# A minibinder against tail tubular protein, side chain by side chain

The starting design is a helical minibinder of 65 residues that rests its first, second and fourth helices against its target, tail tubular protein. All structures and binding effects described here come from computation rather than measurement.

Target sequence: MMPQMDKVTVFNQALAQFGDREYVKGSPAGRTVDLWWPTVLREALLFGAWTWATKRVEMDRSVMRHPIPDDCLRVLYVGADLFRIEGRDLVVERYGKRAAGTDKLVVDYLSDEVARSEVLPDHSPFFIKGVVFLLAGRCALKLASSPQLAAALEAQGEAFLSKALYWDTCQHSSNDQDPLTEILSSSIF

Starting design: SYVRRLLRLAARVFSPQEFRGVVEEFERAGGRASAESVKEAARRVGVSSAGRRSLDRFFEFALAQ

Structure prediction before any mutation:
């Protein structure tokens, strides 16, 4: 059984970038970490189309306007030829051949469930490390008064997120199981 | 093909509309696939500065492997 990574462990690792600090709720450092945590986690999720944060829904083809699920950070795939996002609605302008032969509209989206549940993806240690450094970077102006340190920590966080995203990509088949492959298979390339 | 593989990597960073726009720009321009041509297509489509920086970072790692 793998240990569950909790947010306080992430907080302690981020604060370790500024010396030997531990998270204490209500302390100046604790308030700074609490302030940035929800934003940083969602920023890390938005870094890429993580397979483990992707959900698929099927929507009614009889209408053109569909409410986007409330946990959706970003739409990743829409099984229609022409569509647009209007606020919290997905508006299909043409169902077309991508929808041919089905009675449902398939939509894949990036869910913020990880941010809501705060159950971190223990199988992706580079994602977690990316979050640690990104959080430290967001805290560095307040805790270390250093824009240079902030930039360096943020860059390191993005480097870890890039490693995590590459690993996630390599775990995917290049066959039809990837919804994004459907867009590529309709191109002339 | 190399074009499809390169665009599949890029698709991890873009929204679906951004990605479709990049593919369409490639089809219109007839350019050869490279990390630079994908980044140029993203710029022409209007991908944000933040999105383009993320693509740069991801490509630097992914294509060094």
């Amino acid at each position: 059984m793998m240990p569950q990574m909790d947010k306080v462990t992430v907080f302690n690792q981020a604060l370790a970038q500024f010396g030997d600090r531990e998270y204490v709720k209500g302390s100046p450092a604790g308030r700074t970490v609490d302030l940035w945590w929800p934003t940083v986690l969602r920023e890390a999720l938005l870094f890429g189309a993580w397979t483990w944060a992707t959900k698929r829904v099927e929507m009614d083809r009889s209408v053109m306007r569909h409410p986007i699920p409330d946990d959706c950070l970003r739409v990743l795939y829409v099984g229609a030829d022409l569509f647009r996002i209007e606020g919290r609605d997905l508006v299909v302008e043409r169902y077309g051949k991508r929808a041919a032969g089905t009675d449902k509209l398939v939509v894949d989206y990036l869910s913020d469930e990880v941010a809501r549940s705060e159950v971190l993806p223990d199988h992706s240690p580079f994602f977690i490390k990316g979050v640690v450094f990104l959080l430290a970077g967001r805290c560095a102006l307040k805790l270390a008064s250093s824009p240079q340190l902030a930039a360096a920590l943020e860059a390191q966080g993005e480097a870890f997120l890039s490693k995590a995203l590459y690993w996630d990509t390599c775990q995917h088949s290049s066959n039809d199981q990837d919804p994004l492959t459907e867009i590529l298979s309709s191109s002339i390339f | 093909s190399y074009v499809r593989r390169l665009l599949r990597l890029a698709a991890r960073v873009f929204s679906p509309q951004e990605f479709r726009g990049v593919v369409e720009e490639f089809e219109r321009a007839g350019g050869r696939a490279s990390a630079e041509s994908v980044k140029e297509a993203a710029r022409r489509v209007g991908v944000s500065s933040a999105g383009r920086r993320s693509l740069d970072r991801f490509f630097e790692f992914a294509l060094a492997q």

On helix 1, the binder's R12 forms a salt bridge with target D168 and hydrogen-bonds to the backbone of target A49. Helix 2 reaches from the target's strands, around L76 and F83, to its last residue, F189. Helix 4 lays F58 and F61 against the target helix bearing S162 and Y166.

## Helices 1 and 2 and their surroundings

The first variant combines P16H and A62S, and its predicted affinity is much higher. In helix 2, proline rests against target V75, L76 and F83. Histidine instead contacts Y77, L180 and I183, and its backbone hydrogen-bonds to that of L76. Proline has no backbone NH to donate, which may explain the gain, though this pair alone cannot assign credit. Binder position 62 touches target Y166 either way. Both mutations enter the working design.

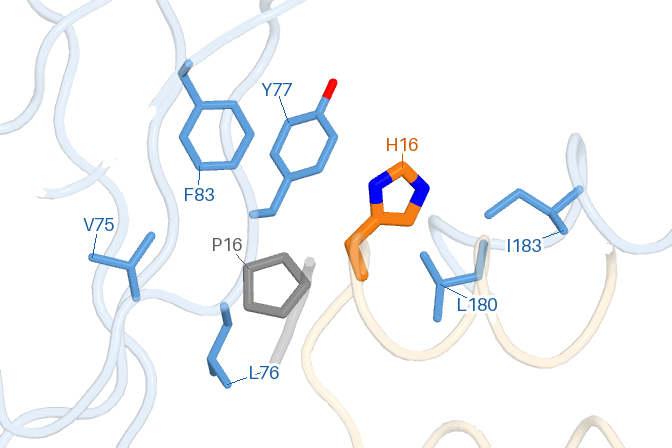
P16H near target L76, Y77 and I183, with the old side chain gray, the new one orange and target residues blue. Each close-up shows one of several predicted models, with close polar atoms joined by dashes; the text follows the consensus of the predictions, so the two can differ.

Together, R12W and G31M are predicted to be very harmful. Arginine bonds with target A49, D168 and T169, while the binder's loop residue G31 only grazes target F189. The variant has no reliable modelled placement. Tryptophan's inability to form the salt bridge is a plausible cause, but the methionine may contribute.

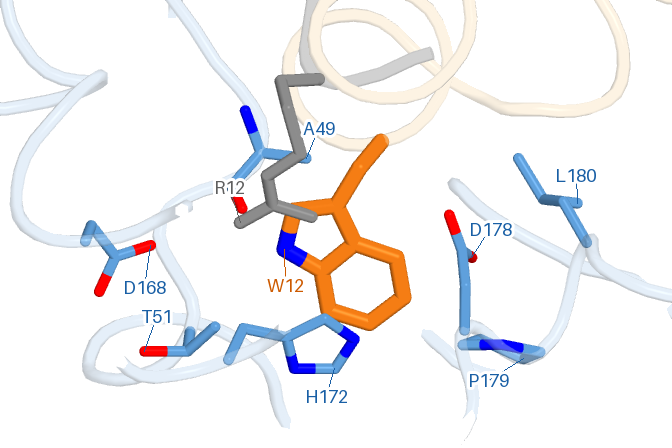
R12W overlaid on the earlier pose, near target A49, D168 and L180.

With S15D and H16I, predicted affinity is far lower. Binder S15 touches target L76, whereas aspartate finds no stable partner. Isoleucine lies against target L76, Y77 and F83 but lacks histidine's backbone hydrogen bond and its contacts with L180 and I183. Either loss could matter.

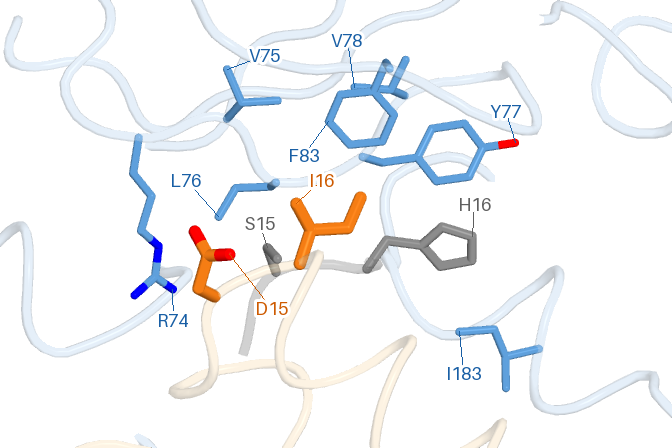
H16I and S15D beside target L76, Y77 and F83.

Pairing V13Q with R20I also lowers predicted affinity sharply. The backbone of binder V13 hydrogen-bonds to target R74, and binder R20 leans on target I183. Polar glutamine may be a poor match for nearby target F47 and L165, but the variant's placement is too uncertain to tell.

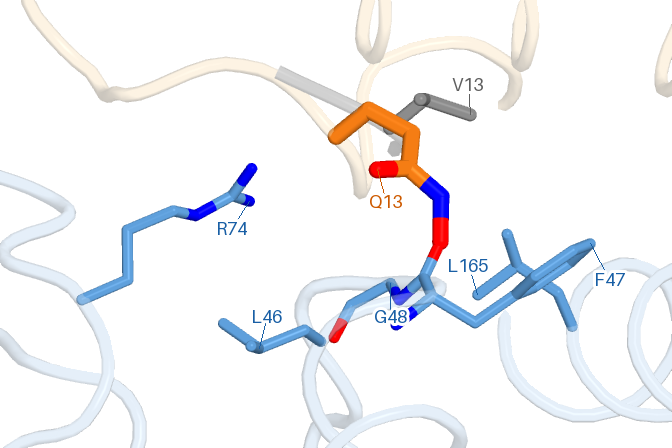
V13Q near target F47, R74 and L165.

## Helix 4 and the target's aromatic residues

S54A is predicted to be very harmful. The binder's serine sits against target F47, and with alanine no dependable binding arrangement emerges. Only a hydroxyl group is removed, and the contacts do not explain so large an effect.

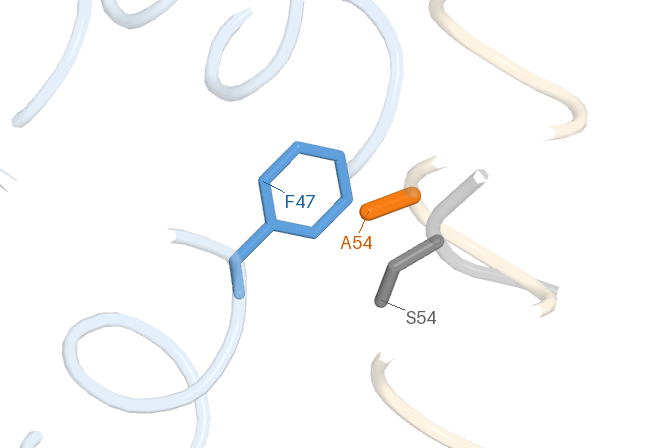
S54A superimposed on the earlier pose, beside target F47.

At the binder's last residue, Q65F gives much lower predicted affinity. Glutamine touches target Y166; phenylalanine keeps that contact and adds W167, while the distant binder E27 loses target S187. The cause is unclear, but extra aromatic contact is evidently no guarantee of improvement.

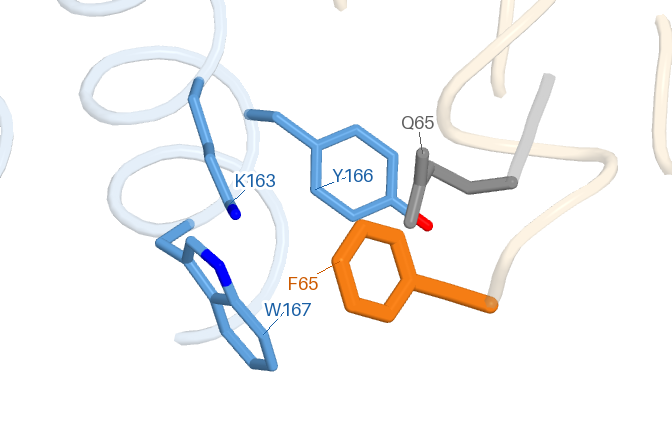
Q65F with target K163, Y166 and W167.

Predicted affinity falls steeply with F61V. The binder's phenylalanine spans target S162, K163 and Y166, but valine reaches only S162 and K163. The shorter, branched side chain probably gives up useful packing against the tyrosine ring, and it is also less suited to a helix.

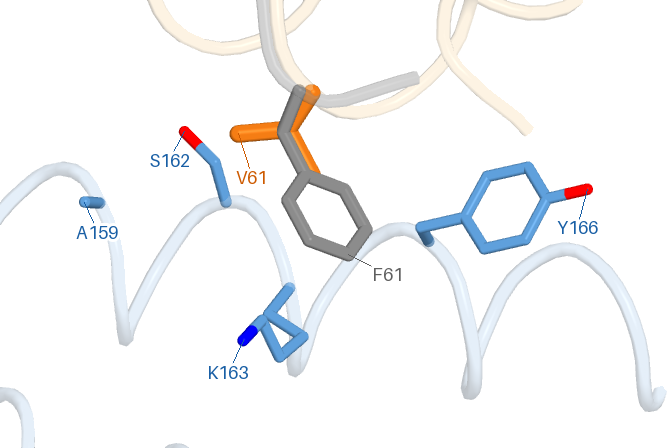
F61V facing target S162, K163 and Y166.

F61A, at the same position, is predicted to be very harmful too, and leaves the binder without a trustworthy placement. Alanine favors helices, so the missing ring is the likelier explanation for both results.

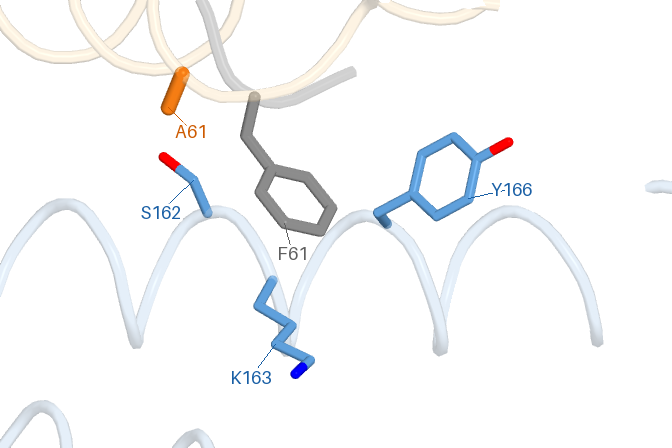
F61A overlaid on the earlier pose, with target S162, K163 and Y166.

## The loop beside the target's C-terminus

A33P is predicted to be helpful. Alanine in this binder loop makes no lasting contact, whereas proline meets target F189, as binder L7 now does too. Proline offers the aromatic ring a nonpolar surface and may also stiffen the loop. The working design takes on A33P.

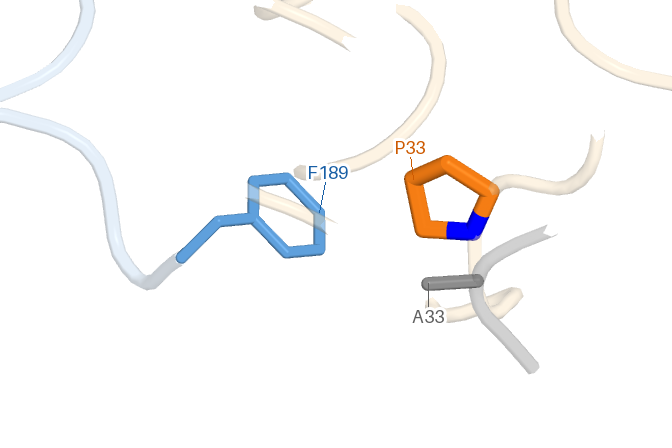
A33P next to target F189.

## Around target F47, R74 and L165

With S54I, predicted affinity is much lower. Serine's contact with target F47 gives way to an uncertain complex. Crowding could explain isoleucine's result but not alanine's, so the position may need something both small and polar.

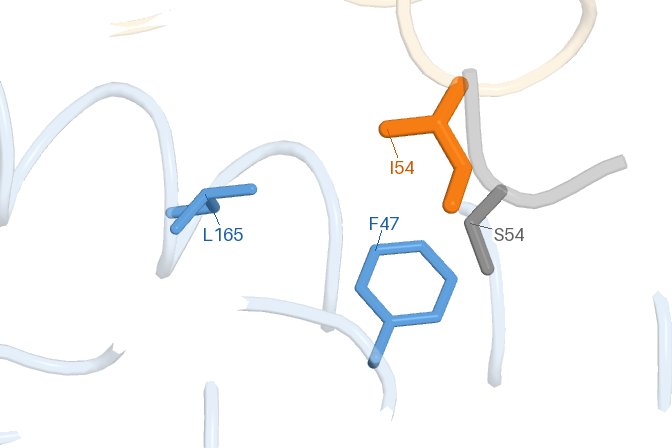
S54I near target F47 and L165.

In helix 1, L9F is predicted to do considerable harm. Leucine touches target Y166, and phenylalanine adds L165. However, hydrogen bonds from binder R12 to target T169 and from binder V13 to target R74 disappear, suggesting that the larger ring disturbs its neighbors.

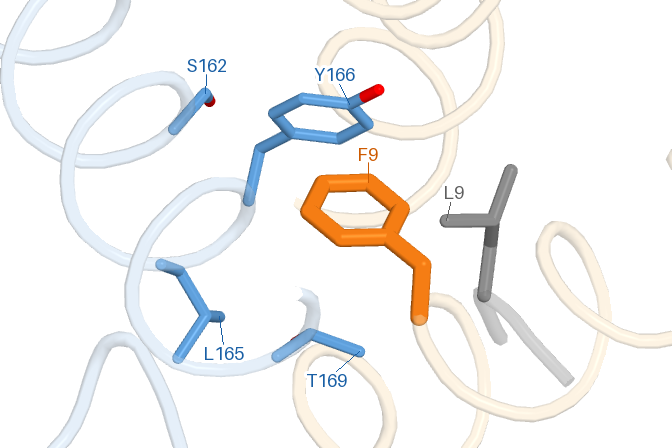
L9F against target L165, Y166 and T169.

The combination of V13Y and P33V has far lower predicted affinity. It changes both the binder residue whose backbone meets target R74 and the proline on target F189, and no clear pose results. Tyrosine may be too bulky, the loop may loosen, or both.

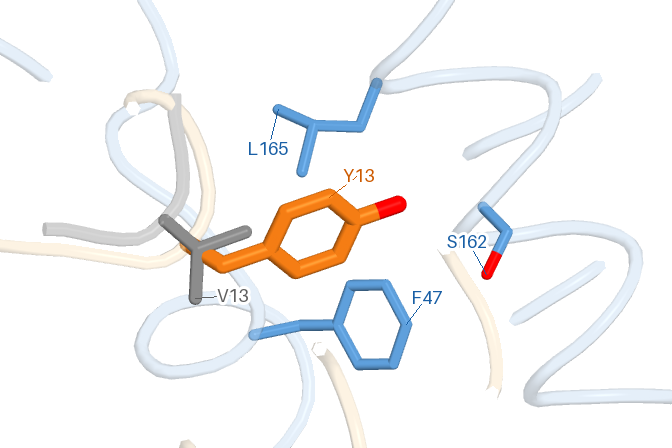
V13Y among target F47, S162 and L165.

F14L and G51Q together give higher predicted affinity. Binder position 14 only brushes target R74 before and after. In helix 4, glycine has no consistent contact, while glutamine lies along R74 and hydrogen-bonds to it. That bond is an appealing explanation, as is glutamine's greater preference for helices, but neither mutation is tested alone. Both join the working design.

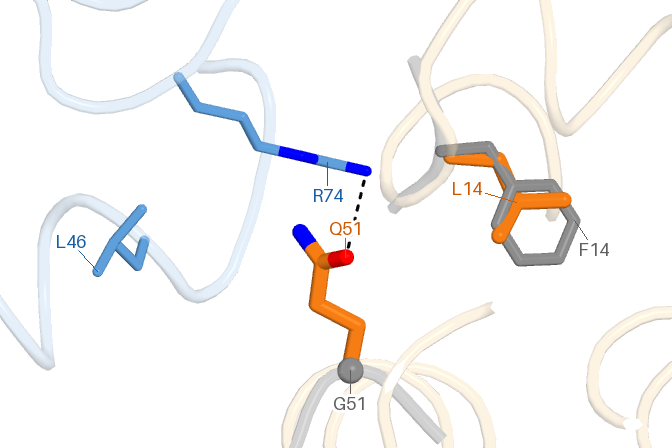
G51Q and F14L with target L46 and R74.

Combining R12M and S15A is predicted to be strongly harmful. Methionine can mimic arginine's nonpolar stem but cannot pair with target D168, and alanine strips the hydroxyl from the serine beside target L76. With no reliable pose to inspect, the lost charge remains only a suspect.

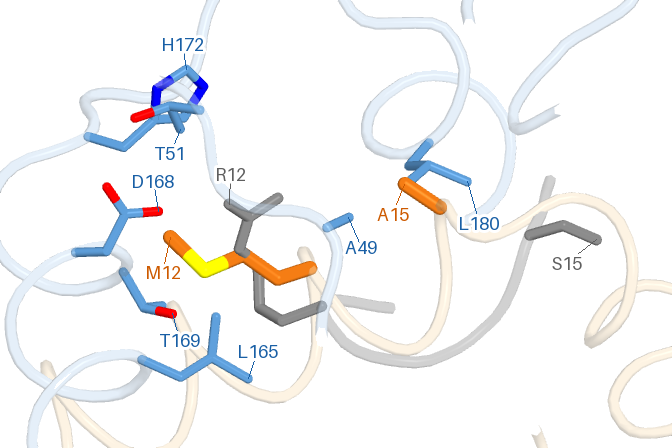
R12M and S15A laid onto the earlier pose, near target A49, D168 and T169.

E18Y brings a large drop in predicted affinity. This glutamate in helix 2 forms a salt bridge with target R74, whereas tyrosine holds no steady contact. The binder shifts, its S15 leaving target L76 and its R4 leaving target F189. The charge pair appears to help position the whole binder.

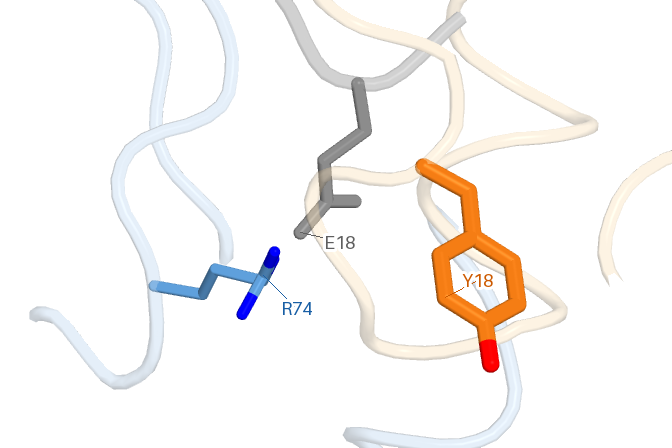
E18Y beside target R74.

## Helix 4 at target Y166

S62A, which restores the starting residue, is predicted to be harmless, with essentially no change. Either side chain touches target Y166, so the hydroxyl seems dispensable. This points to P16H as the source of the first variant's gain. The working design keeps S62.

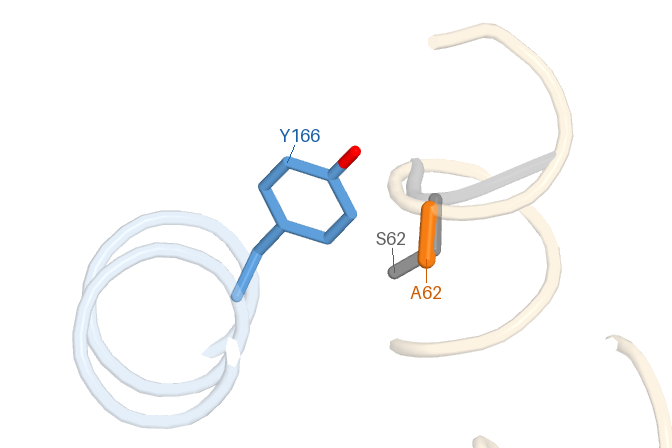
S62A against target Y166.

## The junction of helices 1 and 2

Predicted affinity is much lower with R12L and L14E, and the complex is poorly defined. Leucine cannot reproduce arginine's polar side-chain bonds around target D168, while glutamate puts a charge where leucine only skims target R74. Every replacement of binder R12 fares badly, though each comes with a second mutation.

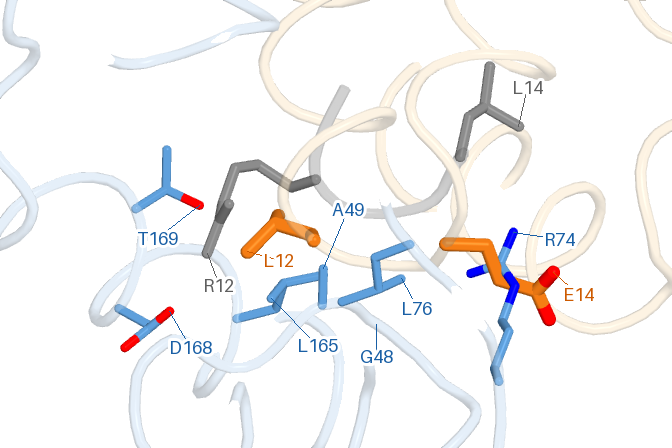
R12L and L14E superimposed on the earlier pose, near target A49, R74 and D168.

V13F with S15T is predicted to be very harmful. Phenylalanine keeps the backbone bond to target R74 and adds contacts with F47 and L165, while threonine stays on target L76. In helix 4, however, R53 loses contact with target E158 and R57 loses its backbone bond to target S162. The ring may push that helix aside, although threonine could share the blame.

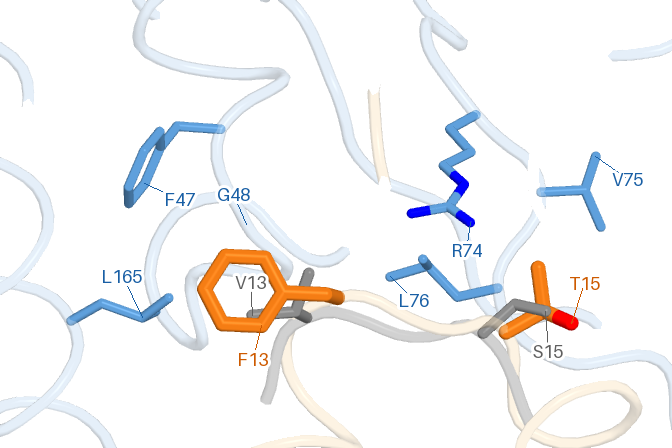
V13F and S15T with target F47, R74, L76 and L165.

## The whole interface

The best design carries F14L, P16H, A33P, G51Q and A62S, and its predicted affinity is much higher than that of the start.

Final design: SYVRRLLRLAARVLSHQEFRGVVEEFERAGGRPSAESVKEAARRVGVSSAQRRSLDRFFEFSLAQ

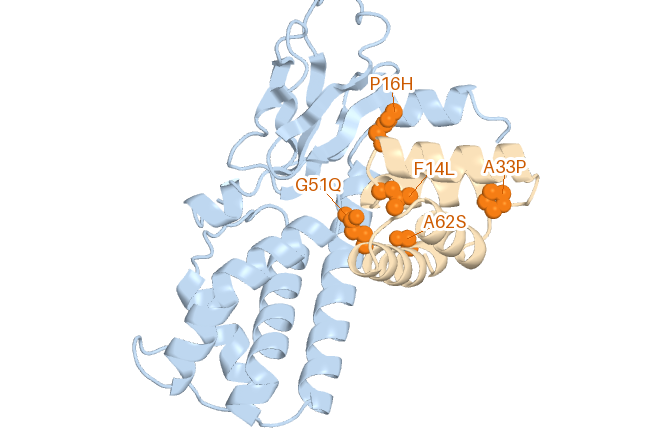
The final complex, with the target pale blue, the binder pale orange and side chains that differ from the start as orange spheres.

The predictions favor a binder that complements this target's charged residues: arginine at position 12 for target D168, and glutamate at 18 for target R74. Glutamine at 51 also meets R74 and is favored in company with leucine at 14. Histidine suits position 16, where it pairs with the backbone of target L76 and reaches L180 and I183.

For the target's aromatic residues, they favor phenylalanine at binder position 61 against Y166, proline at 33 against F189 and serine at 54 against F47. Position 62 accepts alanine or serine.

The predictions argue against shrinking position 61, making 54 nonpolar or removing the salt bridges. They also disfavor the aromatic replacements tried at 9, 18 and 65 and, on the evidence of paired mutations, larger residues at 13 or changes to serine at 15. Added bulk is a poor trade here when it costs existing polar contacts.